A nanobody against Bacillus subtilis YjbL

The surface this nanobody covers on the UPF0738 protein YjbL has two parts: a group of strands with exposed hydrophobic side chains, and an adjoining helical region that mixes aromatic and polar ones. The structures are models, and every effect on binding described here comes from a computed interface score rather than an experiment.

The target sequence is: MQNRIEILNATLSDDQLRLACQTEGNEAERKPSGQMLVDSDHFAFVYILELADSFEYVIIKEHVWPELKQAHAQKIPVVLEAGDQTIELAGLHEELEYLLENIKDNANYGEEMEEKVKRVFL

The starting nanobody is: EVQLVESGGGLVQPGGSLTLSCAASGFTFSSYNMAWYRQAPGKKRELVAGILPNGATLYMDSVKGRFTISRDNAKNSVYLQMNSLRAEDTAVYYCAALSTRHFDINGGADYWGQGTLVTVSS

A model of the two together, with the target as the first chain:
Amino acid sequence: MQNRIEILNATLSDDQLRLACQTEGNEAERKPSGQMLVDSDHFAFVYILELADSFEYVIIKEHVWPELKQAHAQKIPVVLEAGDQTIELAGLHEELEYLLENIKDNANYGEEMEEKVKRVFL
Amino acid sequence: EVQLVESGGGLVQPGGSLTLSCAASGFTFSSYNMAWYRQAPGKKRELVAGILPNGATLYMDSVKGRFTISRDNAKNSVYLQMNSLRAEDTAVYYCAALSTRHFDINGGADYWGQGTLVTVSS
């Protein structure tokens, strides 16, 4: 998978969960897609950003999940800070709710992914 | 018995096109998410494209703008139109059926076809 955005840290406030990331100074306009994937091999949720003719994949690994859980409970907007851009990850809470509902009883993601998600979110 | 049967693979030159088809039986096709995965020699199987029962689609960056996934719920079939083929698209392509809302990048499906080989070579 190319065009990955790795999250350095997550900072939760009353009105935003801010995700700081590693970018290489790409200034292309980024739009939230509202779509998520799972990466069960690397224990990550993946949020898709749209560029004019490509995608970028925001990789939300386990170290972000505690803050994400708190933001999800209150439906606090999650924003990505990528260089000079601040992008709200629109639709993330809806997609996460689906993911959490499905992962409990679905062997397709594997036992380890299921256990890790349960440990944090349930 | 659940069956997913792929067809349409073959040898094609760079820049060429192919249409893959997958005929499904033995489950309620219209309620499943459908996907195409591929596995290149010596590599892990990877998601190519997915499609929900309502027709909403998702594409991995490597194929965005070149491939089109579609489904026909009346014919229990899913299709992959592949255009502007490149040597890197050489792989065995697998049809998959998923009961999960979110596609897994590295695989994680309820049912798999046996695959159809696509070779892109001059």

Numbering runs sequentially along each chain, with no antibody scheme. In the starting model, the nanobody's CDR3 runs along the target strand at V38 and reaches across to target E95, Y98 and Y109, while CDR2 and framework residues cover target L37, I48, F55 and Y57. Each mutant is compared with the parent sequence, meaning the best design up to that point.

We begin with T100G, in CDR3, where the threonine rests against target N106 and Y109. The substitution is predicted to be neutral, and the parent sequence stays. Glycine only grazes target Y98 and N102, and the nanobody's own N106 loses its hydrogen bond to target D39. Apparently these contacts are worth little, or added flexibility offsets their loss.

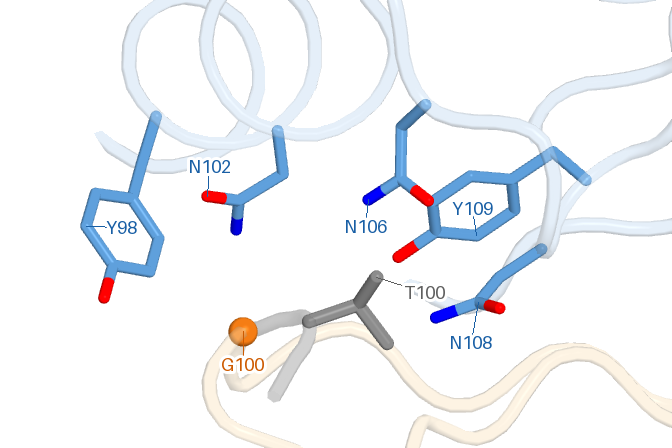
T100G beside target Y98, N102, N106 and Y109, with the old side chain gray, the new residue orange and the target blue. The close-ups each come from a single predicted structure, whose polar contacts are dashed; the description keeps to bonds found in a majority of the models.

S99R changes the neighbouring serine, which lies at the fringe of target N106 and N108. This mutant comes out slightly ahead in the prediction and becomes the parent sequence. The arginine makes only glancing contact with target Y98, D105 and N108. A positive charge near D105 may help, although no salt bridge appears.

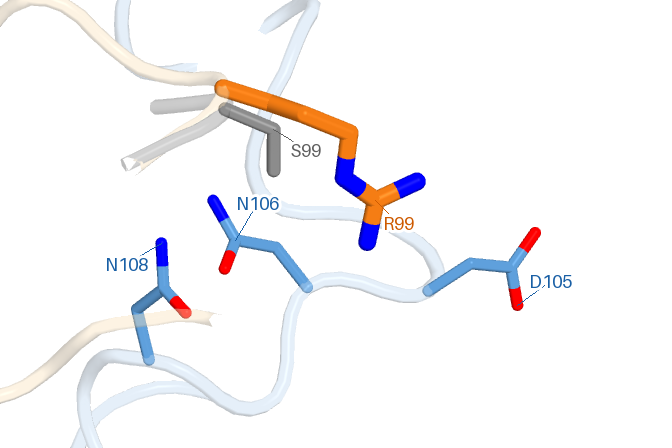
S99R with target D105, N106 and N108.

D104F+A109M alters two CDR3 residues. The aspartate hydrogen-bonds to both the backbone and side chain of target S40 and leans on target Y109, while the alanine just brushes target N108. The pair is predicted to be severely damaging and is dropped. The model cannot place this nanobody reliably, so there are no new contacts to interpret. Losing the S40 bonds is a plausible cause, but the methionine could contribute.

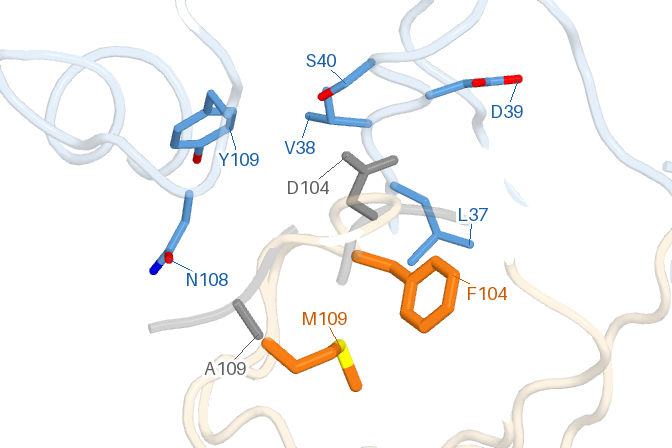
D104F+A109M among target V38, S40, N108 and Y109.

In I105E, the residue replaced is a CDR3 isoleucine that lies against target M1 and L37 and pairs its backbone with target V38. By the model, the mutant is far less likely to bind, and isoleucine stays. No dependable binding arrangement emerges. Glutamate would have to shed water to occupy this hydrophobic patch, and the nearby target D39 and D41 probably repel it.

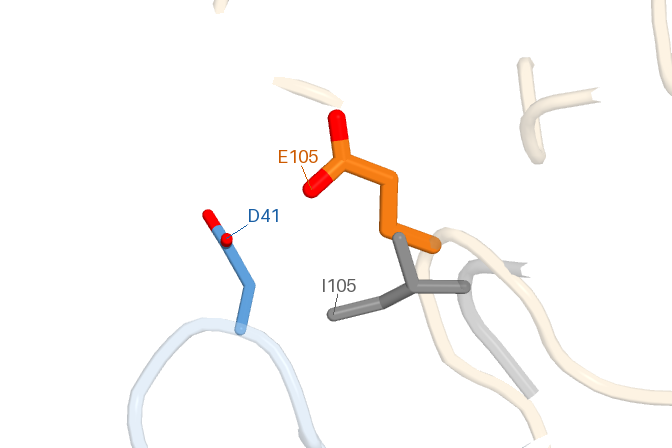
I105E near target D41, with the old binder superposed on the new pose.

D104L replaces only the aspartate that holds target S40 and touches Y109. It is predicted to be deleterious and is not kept. Leucine settles against target V38, N108 and Y109, but the S40 bonds are gone. Elsewhere, nanobody R101 gains a salt bridge to target E94, while framework M60 and D61 lose contacts with target M1, Y57 and N3. Hydrophobic packing seems a poor exchange for the aspartate's directed hydrogen bonds.

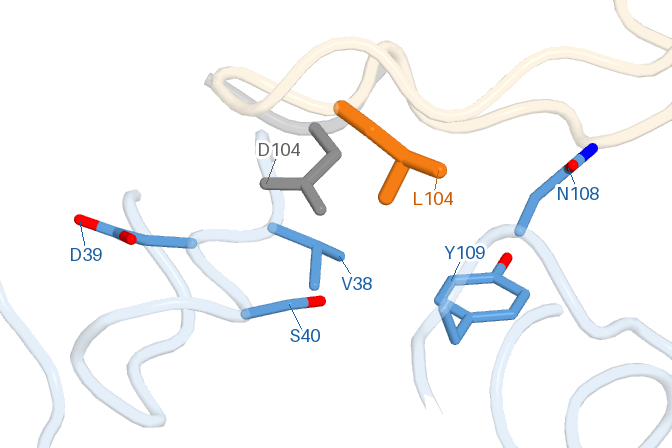
D104L with target V38, S40, N108 and Y109.

R101W+G108H replaces a CDR3 arginine, which forms a salt bridge with target E95 and lies on Y98, and a glycine at the edge of target N108. The mutant is inferior by the score, so the parent sequence stands. Tryptophan turns to target N102, N106 and N108, hydrogen-bonding to N102, and histidine bonds to target S40 while contacting N108 through G110. These gains may not repay the lost salt bridge and the loss of packing on target Y98, which nanobody H102 also leaves. The two substitutions cannot be judged separately.

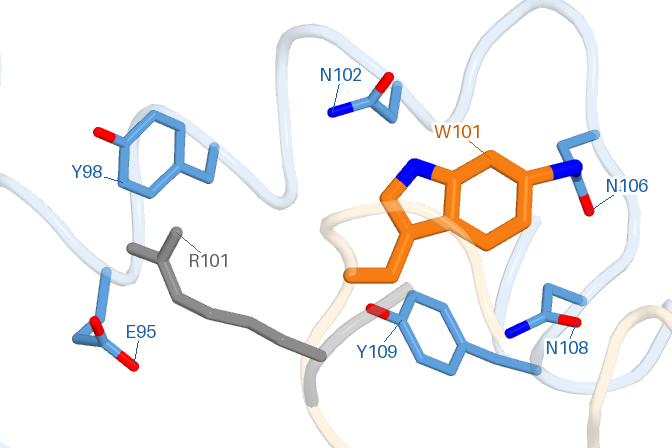
R101W amid target E95, Y98, N102, N106 and N108.

H102S+G108S changes that same glycine along with a CDR3 histidine. The histidine nestles among target M36, E95, Y98 and L99, hydrogen-bonding to E95 and, through its backbone, to target Y109. The combination is predicted to be slightly beneficial and joins S99R in the parent sequence. Nanobody S102 keeps the contact with target L99 and the bond to Y109, and adds a bond to target N102. Nanobody S108 bonds to the backbone of target N108 and rests against N108 and Y109. Its new contacts may make up for the missing ring, though neither serine is tested alone.

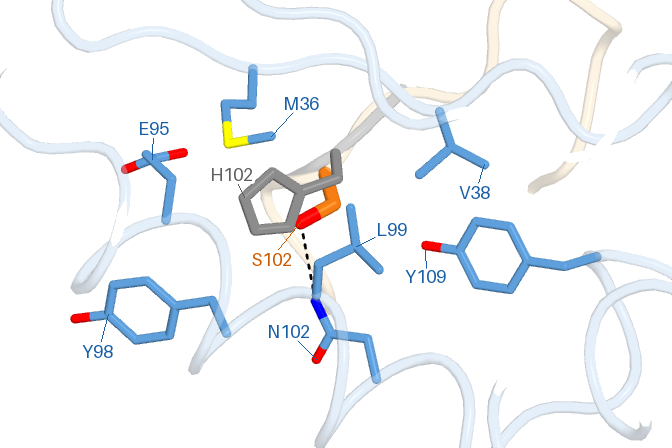
H102S with target M36, E95, Y98, L99, N102 and Y109.

A109Q lengthens a CDR3 alanine that scarcely reaches target N108. It comes out behind in the prediction and is set aside. Glutamine engages N108 no more than alanine does, while the framework contacts rearrange: nanobody M60 leaves target L37 and Y57, and nanobody D61 trades its bond to target F55 for contacts with M1 and Q2. The nanobody may be shifting as a whole, but nothing local explains why.

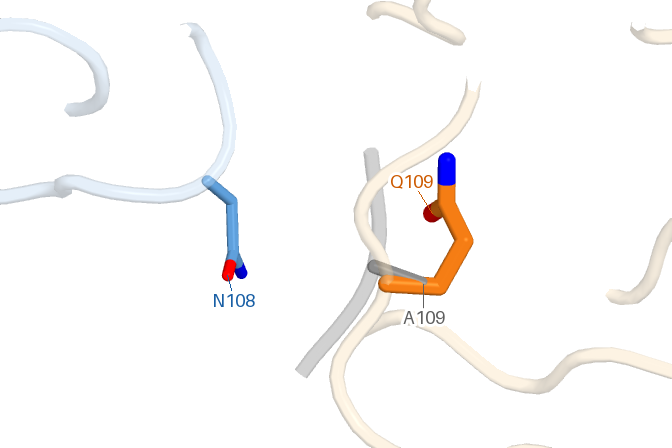
A109Q next to target N108.

T100Q+I105Y+N106Y enlarges three CDR3 residues. In this parent sequence, the threonine touches target N102 and bonds to Y109, the isoleucine covers target M1 and L37, and the asparagine bonds to target D39 and S40 while touching D41. The mutant is predicted to be strongly deleterious and is discarded. Its position on the target is too uncertain to read. Two tyrosines may crowd the segment that pairs with the target strand, but no single substitution can be blamed.

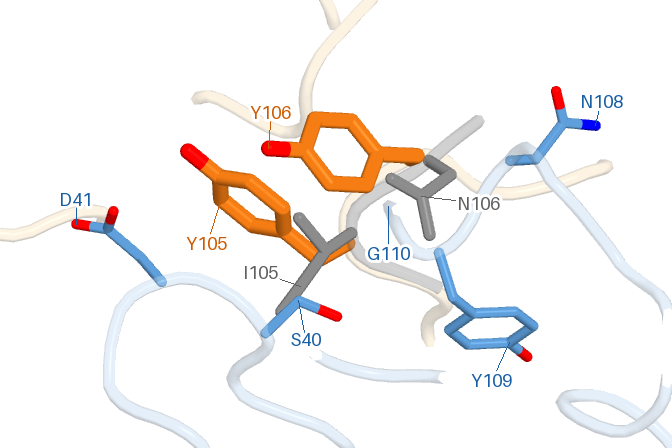
I105Y+N106Y near target S40, D41, N108 and Y109, with the old binder superposed on the new pose.

T100G+S102H+S108G removes that threonine and reverts both serines, one touching target L99 and N102, the other target N108 and Y109. The model rates this mutant less likely to bind, and the parent sequence is unchanged. Histidine regains its place among target M36, E95, Y98 and L99, but the glycines make almost no contact, and nanobody L58 and M60 slip off target I48 and Y57, respectively. Giving up the side chains at 100 and 108 together may leave the loop less well supported.

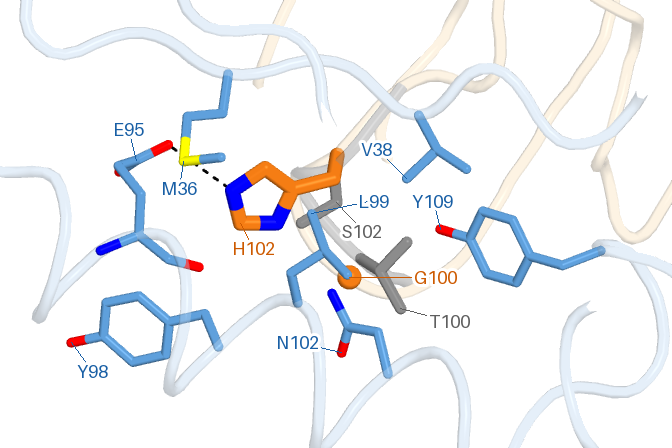
S102H+T100G with target M36, E95, Y98, L99 and N102.

N33S+S102H+S108G reverts the same two serines and changes a CDR1 asparagine that has no persistent contact with the target. This mutant is superior by the score and becomes the parent sequence. Histidine again fills its site and bonds to target E95, nanobody G108 skims target N108 and Y109, and nanobody S33 makes no lasting contact. Only N33S distinguishes this sequence from the earlier S99R mutant, so the predicted gain points to that substitution. The contacts do not explain it; an indirect effect on CDR3 conformation is one possibility.

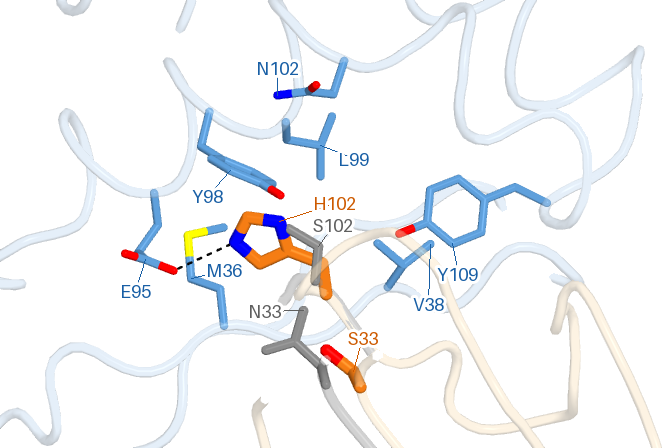
S102H+N33S, shown with target M36, E95, Y98, L99 and Y109.

A56S+T100G changes a CDR2 alanine with no regular target partner, together with the threonine, which now hydrogen-bonds to target N106. The pair is predicted to be tolerated, with no gain, and is not carried forward. The serine finds no partner either, and glycine lightly meets target Y98 and N102. Nanobody N106 lets go of target D39 and D41, while the backbone of nanobody R99 gains bonds to target N106 and N108, so the changes may cancel.

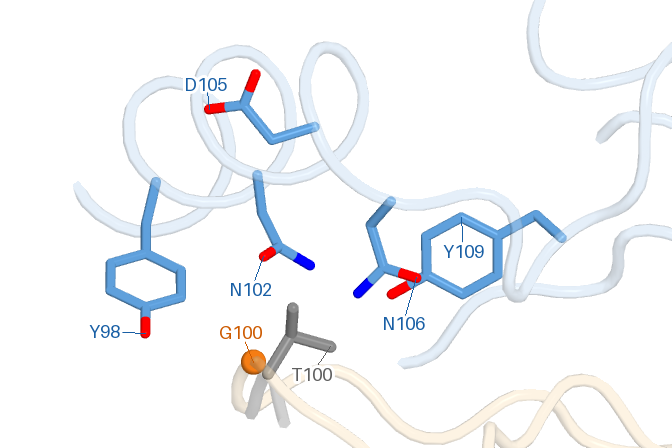
T100G near target Y98, N102, D105 and N106.

F103I+D104F+G108H replaces a phenylalanine whose backbone pairs with target V38, the aspartate bonded to target S40, and the glycine near target N108. The mutant falls far behind in the prediction and is rejected. Isoleucine preserves the backbone pairing, the new phenylalanine lies against target V38, S40, N108 and Y109, and histidine bonds to target S40 and N108. Nanobody L58 and M60, however, lose packing on target I48, L37 and Y57. Every mutant lacking the aspartate scores poorly, which makes its loss the leading suspect, though the other substitutions may share the cost.

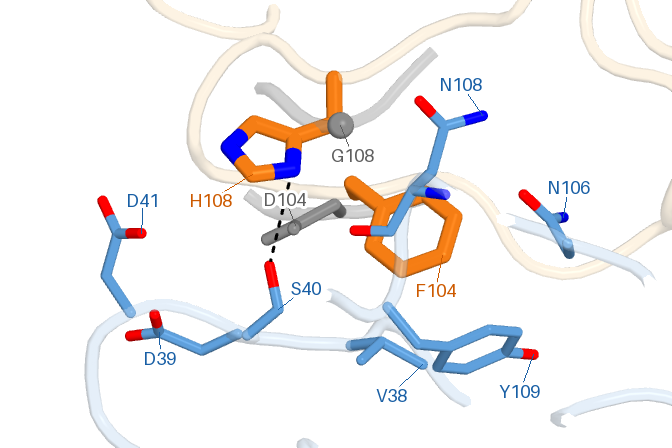
D104F+G108H among target V38, S40, N108 and Y109.

L98V shortens a CDR3 leucine that makes no sustained contact with the target. The predicted effect is neutral, and leucine is retained. Valine does not engage the target either, although framework K64 picks up contacts with target D53 and S54. A conservative change outside the contact surface probably disturbs little.

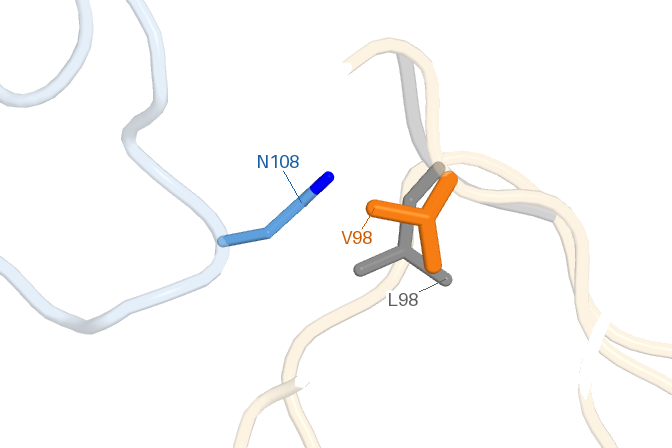
L98V, shown with target N108.

The best design overall is the starting nanobody with N33S+S99R. It comes out far ahead of the start in the prediction, with a confidently modelled interface, even though neither new side chain makes a firm contact with the target.

Its sequence is: EVQLVESGGGLVQPGGSLTLSCAASGFTFSSYSMAWYRQAPGKKRELVAGILPNGATLYMDSVKGRFTISRDNAKNSVYLQMNSLRAEDTAVYYCAALRTRHFDINGGADYWGQGTLVTVSS

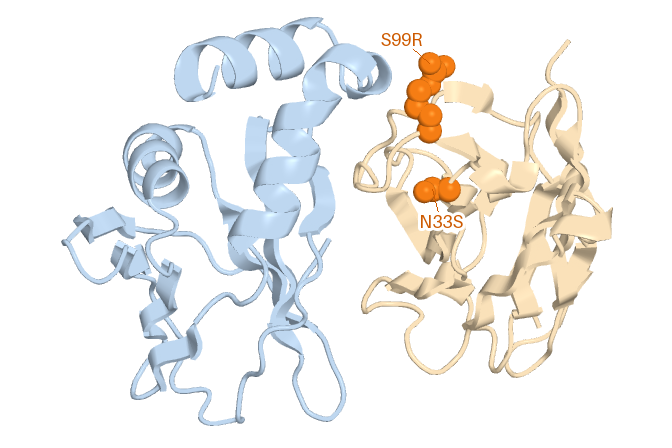
The final complex, with YjbL pale blue, the nanobody pale orange and the N33S+S99R side chains as orange spheres.

The predictions favor a CDR3 that pairs its backbone with target V38 through positions 103 and 105. They favor aspartate at 104, bonded to target S40, and an aliphatic residue such as isoleucine at 105, covering target M1, L37 and V46. On the helical side, the best model has arginine at 101 paired with target E95 and histidine at 102 among target M36, Y98 and L99, although serine can serve at 102 when accompanied by serine at 108. Nanobody L58, M60 and D61 hold the surface around target L37, I48, F55 and Y57, and several lower-scoring mutants loosen that grip.

At the nanobody's margins, the model prefers serine at 33 and, slightly, arginine at 99, while glycine at 100 and valine at 98 bring no advantage. It argues against an acidic residue at 105, a hydrophobic replacement at 104, glutamine at 109, and several bulky substitutions in CDR3 at once, even when they make new contacts.